Designing a minibinder for bacterial large ribosomal subunit protein bL21

Target, bL21: MYAIVESGGKQYKVQEGELFRVELLKSEEGSTLDISDVLAVVDGDNFKFGTPRVEGAKVVCSVLKHDKAKKILVFKYKPKKNYRRKQGHRQPYTLLKVEKIEA

Starting binder: GSDKEAAKALIRNFLIVMKLFGDDPSIVIRFAKEIMKRLAGHKKVAKKISKIVDEYEEEPKKDDKKGVKKFLKKATKLLDEFEKLLDQ

Predicted complex (target, then binder):
């Protein structure tokens, strides 16, 4: 069984027991949260489509951690000094575990 | 009215499904069949989608990624055209 959920303007295909990264949330680590923005649910031959959301559907998640992605290198040019420097950037995220898809 | 907005939401959601499940033609075909049922009130579009799905199902299913990509491209183009027709 799969669900398609929307969080932080992005969409994710998820199954029960799956770990996935979303845009940083405010929920505490170790807590549970419900994602009610469910766009579709696929359960074998039983398909539910949202218009725009599937009524009564939710994905129950455990909040495992808040962290930052691996560093990426960003070159910045400073015209006054005319030099290059590397700048690390790490995108904040929340790691969730899908505990249950209720549809 | 609200019938047009519901149809637009179905099309948006189907395009999202195609992007996420694009490598699984059985799931995409199942979604296409469900969309055709819910768009039955839009006979011209439902007929076009049905024809594309019927052609895909009649061909021998192969482990051929090129065939899957052709179907997805046709389905995406048709759904984009349908969305524009709803805005008229």
């Amino acid at each position: 069984m799969y669900a398609i959920v929307e969080s932080g303007g992005k969409q994710y295909k998820v199954q029960e027991g799956e770990l996935f990264r979303v845009e940083l949330l405010k929920s505490e680590e170790g807590s549970t949260l419900d994602i009610s923005d469910v766009l579709a649910v696929v359960d074998g031959d039983n398909f539910k489509f949202g218009t725009p959301r599937v009524e009564g559907a939710k994905v129950v998640c455990s909040v495992l951690k808040h962290d930052k992605a691996k560093k990426i290198l960003v070159f910045k040019y400073k015209p006054k000094k005319n030099y290059r420097r590397k700048q690390g950037h790490r995108q904040p995220y929340t790691l969730l575990k899908v505990e249950k898809i209720e549809a | 009215g609200s019938d047009k907005e519901a149809a637009k939401a179905l099309i948006r959601n189907f395009l999202i499904v195609m992007k996420l499940f694009g490598d699984d033609p059985s799931i995409v075909i199942r979604f296409a069949k469900e969309i055709m049922k819910r768009l039955a009130g839009h006979k011209k579009v439902a007929k076009k989608i049905s024809k594309i799905v019927d052609e895909y199902e009649e061909e021998p299913k192969k482990d051929d990624k090129k065939g899957v990509k052709k179907f997805l491209k046709k389905a995406t183009k048709l759904l984009d055209e349908f969305e524009k027709l709803l805005d008229q």

All structures and binding effects described here are computed predictions; none are measured.

1. Once R12H and F21N are adopted in helix 1, the binder is predicted to bind about as before. H12 gives up arginine's salt bridge to target E6. F21 lies against target Y2, I4 and K13, whereas N21 keeps only K13, adding a hydrogen bond that may offset the lost packing. The starting design remains the parent sequence.

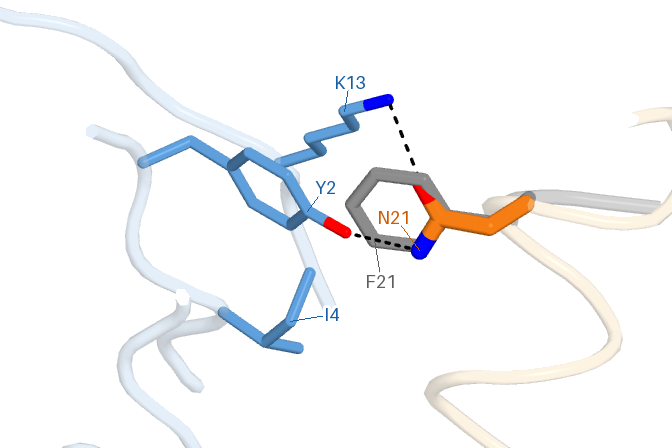
F21N beside target Y2, I4 and K13, with the old side chain gray, the new one orange and target residues blue. These views use one predicted model apiece and draw its polar contacts as dashes; some don't hold up in repeat predictions, and the text doesn't count them.

2. Should R30K and F31Y be made in helix 2, predicted recognition continues essentially unaltered. K30, also long and positive, preserves the salt bridge to target D45 and the packing on F47. Y31 keeps target F49 but leaves V42 and F47, with no evident penalty. Neither change is kept.

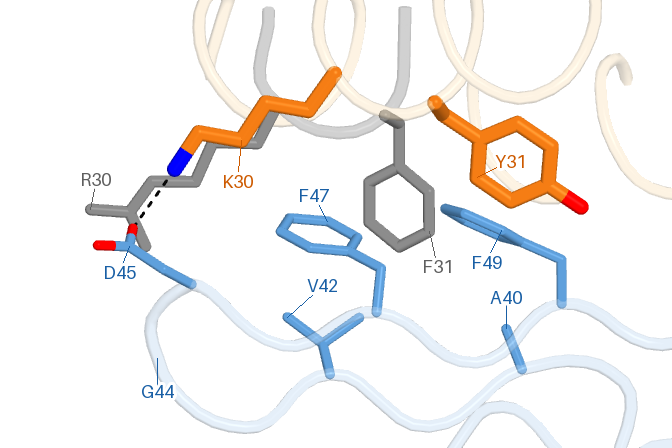
R30K and F31Y with target V42, D45, F47 and F49.

3. In the I16N/F31V candidate, the modelled bond with the target is weaker than in the parent sequence. No reliable bound arrangement emerges. Originally I16 rests on target Q11 and L39, and F31 on V42, F47 and F49. A polar amide and a short valine probably cover these largely nonpolar surfaces poorly, though either could be responsible.

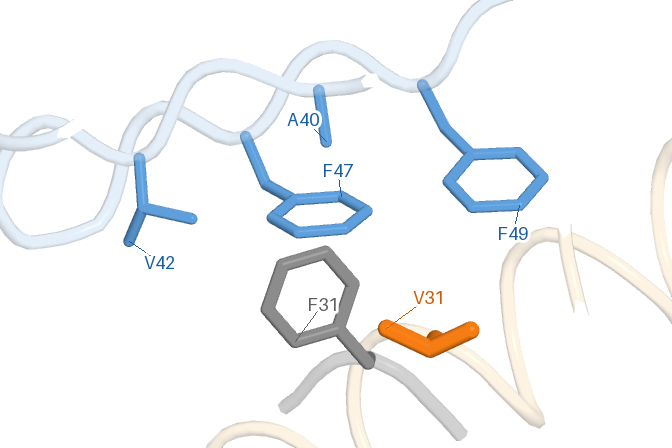
F31V with target V42, F47 and F49.

4. All told, the L20V/F21M candidate is expected to bind no differently. V20 retains target I4 and adds K13, while flexible, nonpolar M21 keeps the ring's partners, Y2, I4 and K13. Binder N13 and V17 pick up target F49 as E34 loses it. The parent sequence stays.

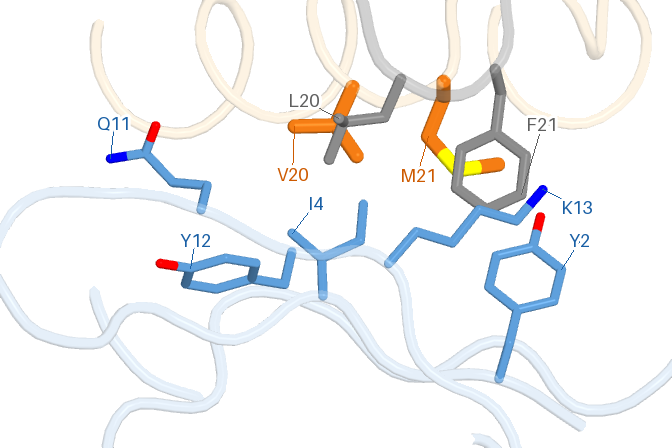
L20V and F21M with target Y2, I4 and K13.

5. With A9I and L10E adopted in helix 1, the binder is predicted to hold the target more loosely. Its placement becomes uncertain. In the parent sequence, A9 sits against target loop residues T51 and P52, and L10 against T51. Isoleucine may crowd this loop, or glutamate may bring charge where nonpolar packing is preferred.

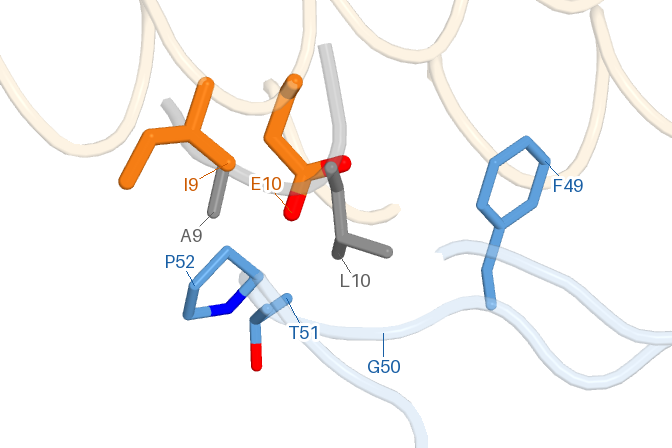
A9I and L10E beside target T51 and P52.

6. Should R30T and E34A be made, recognition is expected to deteriorate. The complex cannot be modelled with confidence. Both changes shorten helix 2 side chains: R30 reaches target D45 and F47, and E34 lies on F49. Lost reach could matter, as could threonine's weak preference for helices.

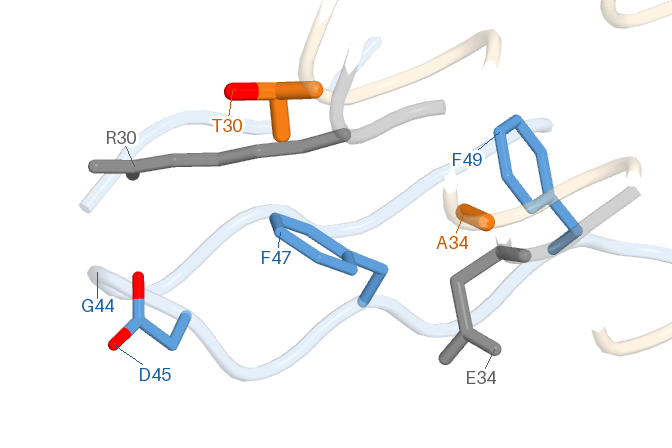
R30T and E34A with target D45, F47 and F49.

7. In the A9Q/I16W candidate, predicted binding is weaker than in the parent sequence. There is no dependable pose to inspect. Glutamine enlarges the residue facing target T51 and P52, and tryptophan enlarges the one facing Q11 and L39, so crowding at either site is plausible.

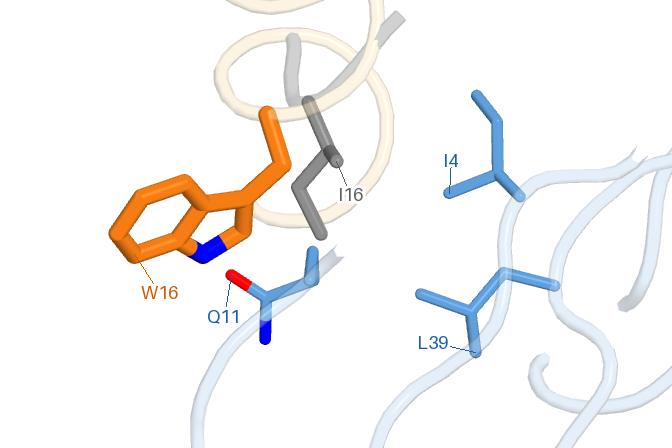
I16W with target I4, Q11 and L39.

8. Overall, the A9T/R12F candidate is computed to bind more weakly. Its docking is also unresolved. F12 cannot form a salt bridge with target E6, but candidate 1 tolerates that loss. Suspicion therefore falls on the ring itself, or on branched T9 beside target T51 and P52.

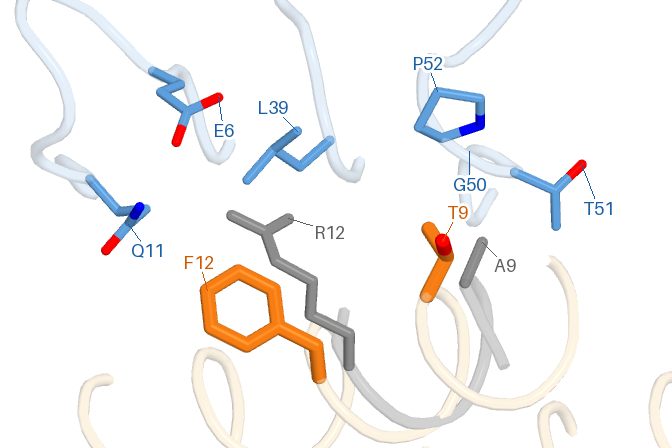
A9T and R12F with target E6, T51 and P52.

9. Once R30A and R38A are adopted, predicted binding stays about the same. A30 still touches target F47 but loses the D45 salt bridge. A38 gives up arginine's packing and backbone hydrogen bond with target F49. Both arginines appear dispensable here, which points to threonine or E34A as the difficulty in candidate 6. The parent sequence is unchanged.

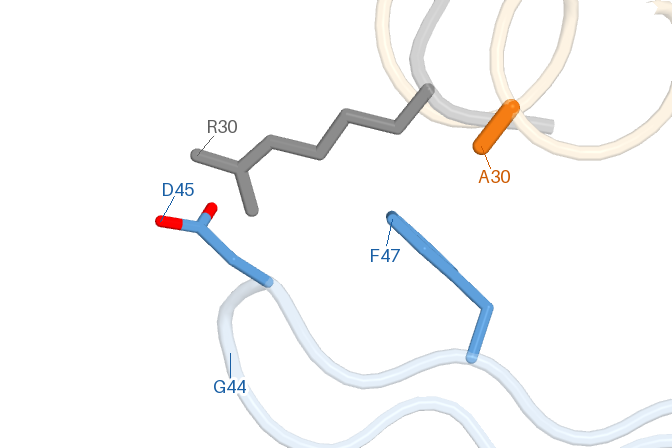
R30A with target G44, D45 and F47.

10. Should V17A and D24M be made, predicted recognition improves greatly. Position 17 in helix 1 trades target I4 for F49. In the binder's loop, D24 has no steady contact and M24 only grazes target Y2 and K13. Binder L20 gains packing on target Y12 and K13, plus a hydrogen bond from its backbone to K13. Smaller alanine may let the helix settle closer, although M24 could contribute. This becomes the parent sequence.

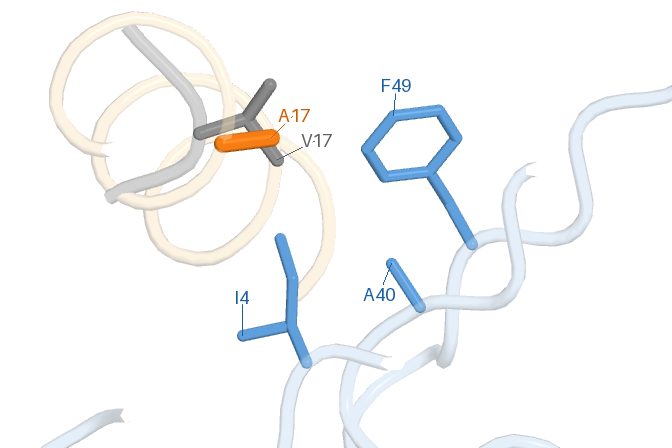
V17A with target I4, A40 and F49.

11. In the A6F/R12E candidate, the modelled bond is far weaker than in the parent sequence. F6, early in helix 1, packs on target T51, which alanine only brushes. E12 loses the salt bridge and may repel target E6. Binder N13, A17 and F21 lose target L39, F49 and V42 respectively, suggesting a shifted helix.

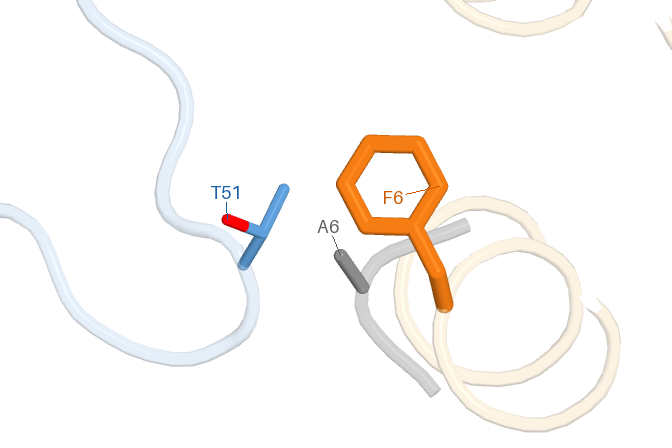
A6F beside target T51.

12. All told, the A9S/I35L candidate is predicted to bind more strongly. S9 is small and keeps alanine's packing on target T51 and P52. Position 35 in helix 2 has no steady target contact before or after. The contacts do not explain the gain, though leucine may stabilize the helix. Both changes enter the parent sequence.

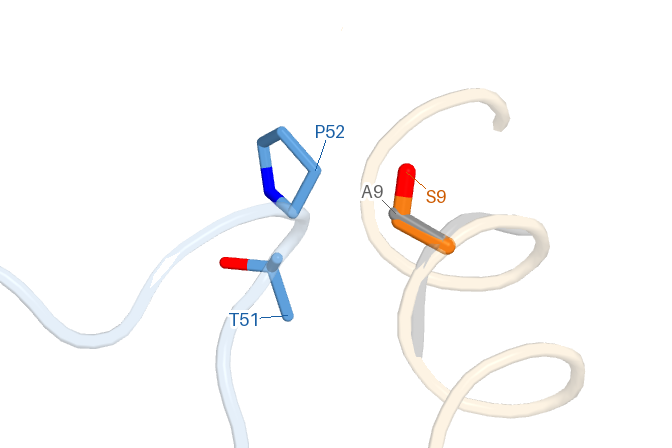
A9S beside target T51 and P52.

13. With L10K and F21Y adopted, the binder is expected to bind far more loosely. No credible pose is found. L10 packs on target T51, and F21 on Y2, I4, K13 and V42. Position 21 accepts asparagine and methionine in earlier backgrounds, so charge at position 10, as in candidate 5, is a reasonable suspect. Tyrosine's added size could also interfere.

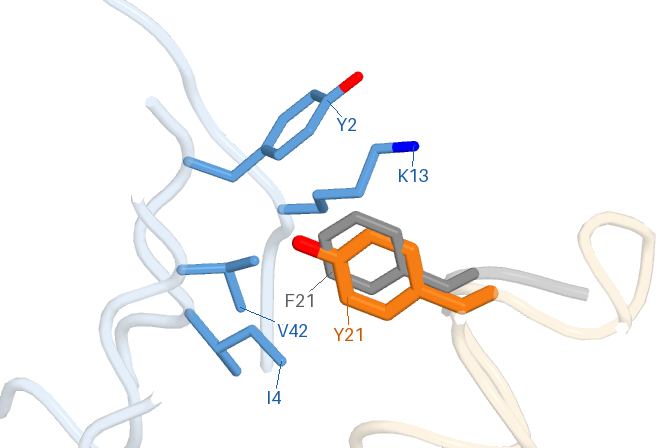
F21Y with target Y2, I4, K13 and V42.

14. Should F14A and R38E be made, predicted recognition deteriorates sharply. F14 in helix 1 packs on target F49, which A14 scarcely reaches. E38 loses the hydrogen bond that R38 now makes to the target F47 backbone. Binder A17 also leaves F49, while E34 gains it. Since candidate 9 tolerates R38A, the missing ring or the new negative charge seems the likelier cause.

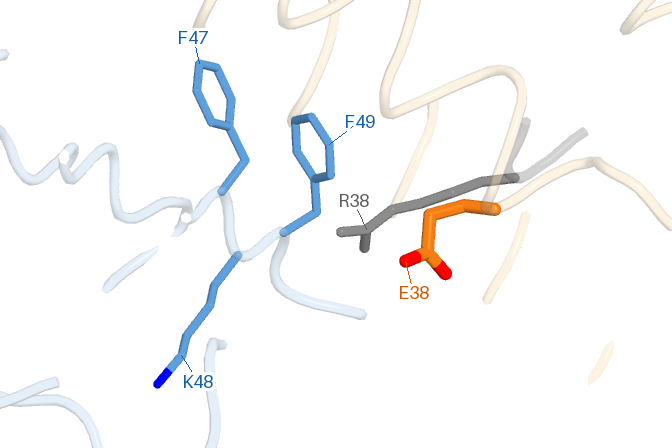
R38E with target F47, K48 and F49.

15. In the N13F/L20Q candidate, the computed bond is much weaker than in the parent sequence. The binder has no convincing placement. N13 touches target L39 and hydrogen-bonds to the backbone of G50 and P52, bonds that a phenyl ring cannot make. Glutamine also puts a polar group where L20 packs along target I4, Q11, Y12 and K13. Either could disrupt the fit.

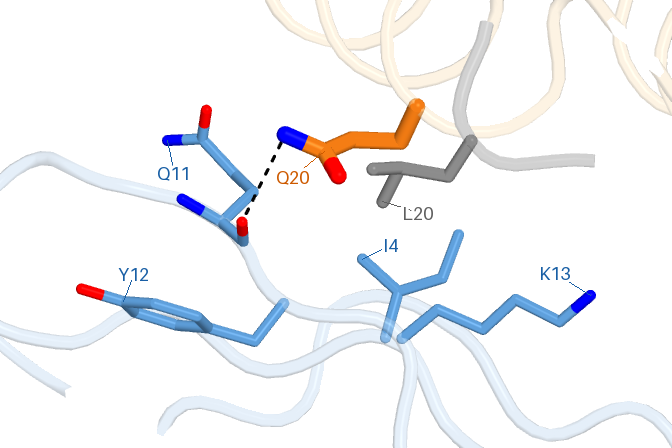
L20Q with target I4, Q11, Y12 and K13.

16. Taken together, N13L and F14L give a candidate predicted to bind more weakly. L13 packs on target L39, A40 and F49 but loses the hydrogen bonds to the G50 and P52 backbone. L14 no longer holds target F49. Although binder M24 gains packing on target Y2 and K13, the new nonpolar contacts apparently do not compensate.

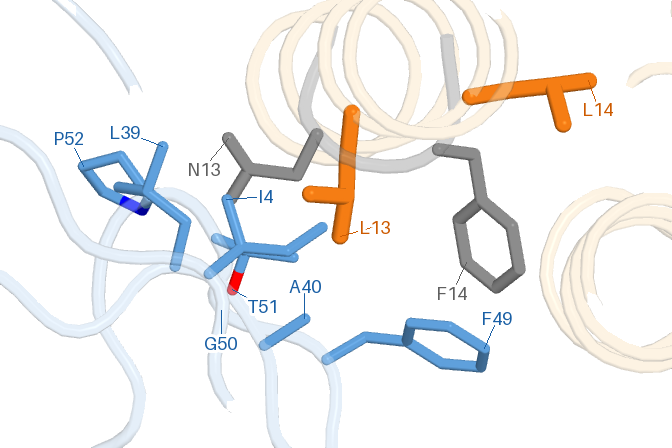
N13L and F14L with target L39, A40, F49, G50 and P52.

17. Once A6Y and A17V are adopted, the binder is predicted to bind far more loosely. Y6 keeps alanine's contact with target T51. Restored V17 returns from target F49 to I4, while binder N13 loses L39 and F14 loses F49. This fits a preference for alanine at 17, but a large ring at 6, as in candidate 11, may share responsibility.

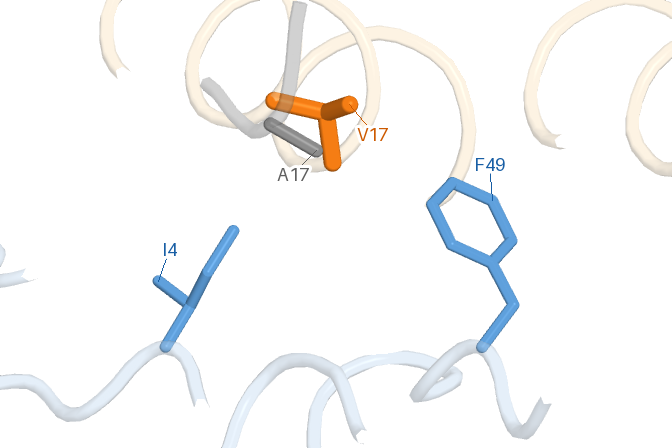
A17V with target I4 and F49.

18. Should A6V and F14H be made, predicted recognition improves. V6 still packs on target T51, and H14 keeps a flat ring against target F49. The partners are unchanged, so the contacts do not explain the gain, though valine may fill the space beside T51 better. Both changes are kept.

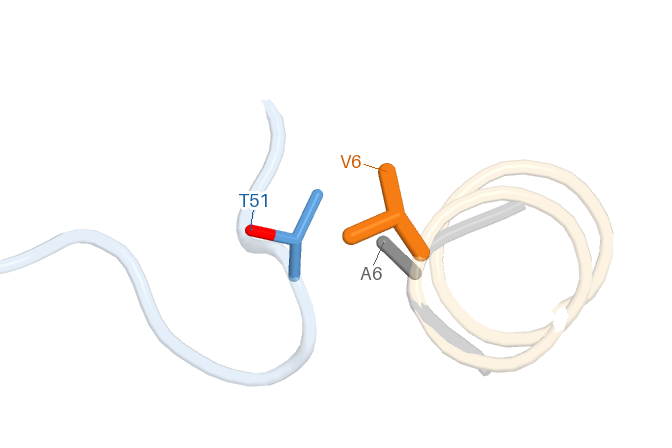
A6V beside target T51.

Candidate 18 is the best design overall, with a confidently modelled interface and far better predicted binding than the start. It carries A6V, A9S, F14H, V17A, D24M and I35L.

Final binder: GSDKEVAKSLIRNHLIAMKLFGDMPSIVIRFAKELMKRLAGHKKVAKKISKIVDEYEEEPKKDDKKGVKKFLKKATKLLDEFEKLLDQ

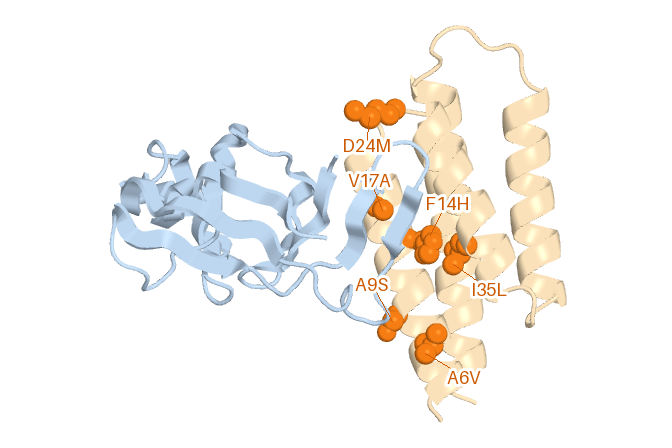
The final complex, with the target pale blue, the binder pale orange and side chains differing from the start as orange spheres.

What the predictions favor for this target is compact packing along helix 1, supported by helix 2, although paired changes leave each preference an inference. Against the target's G50–P52 loop, they favor valine at binder position 6, small serine or alanine at 9, leucine at 10, and asparagine at 13 for backbone hydrogen bonds. Around target F49, they favor a ring at 14, alanine at 17 and an aromatic residue at 31. The target strands bearing I4, Q11, K13 and L39 suit medium nonpolar side chains at 16 and 20. Position 21 is more permissive, with phenylalanine retained, and M24 and L35 accompany gains without a clear contact explanation.

The salt bridges from binder positions 12 and 30 appear optional. The predictions argue against large rings at 6, anything bigger than serine at 9, charge at 10, acids at 12 or 38, and removing the amide at 13 or the ring at 14.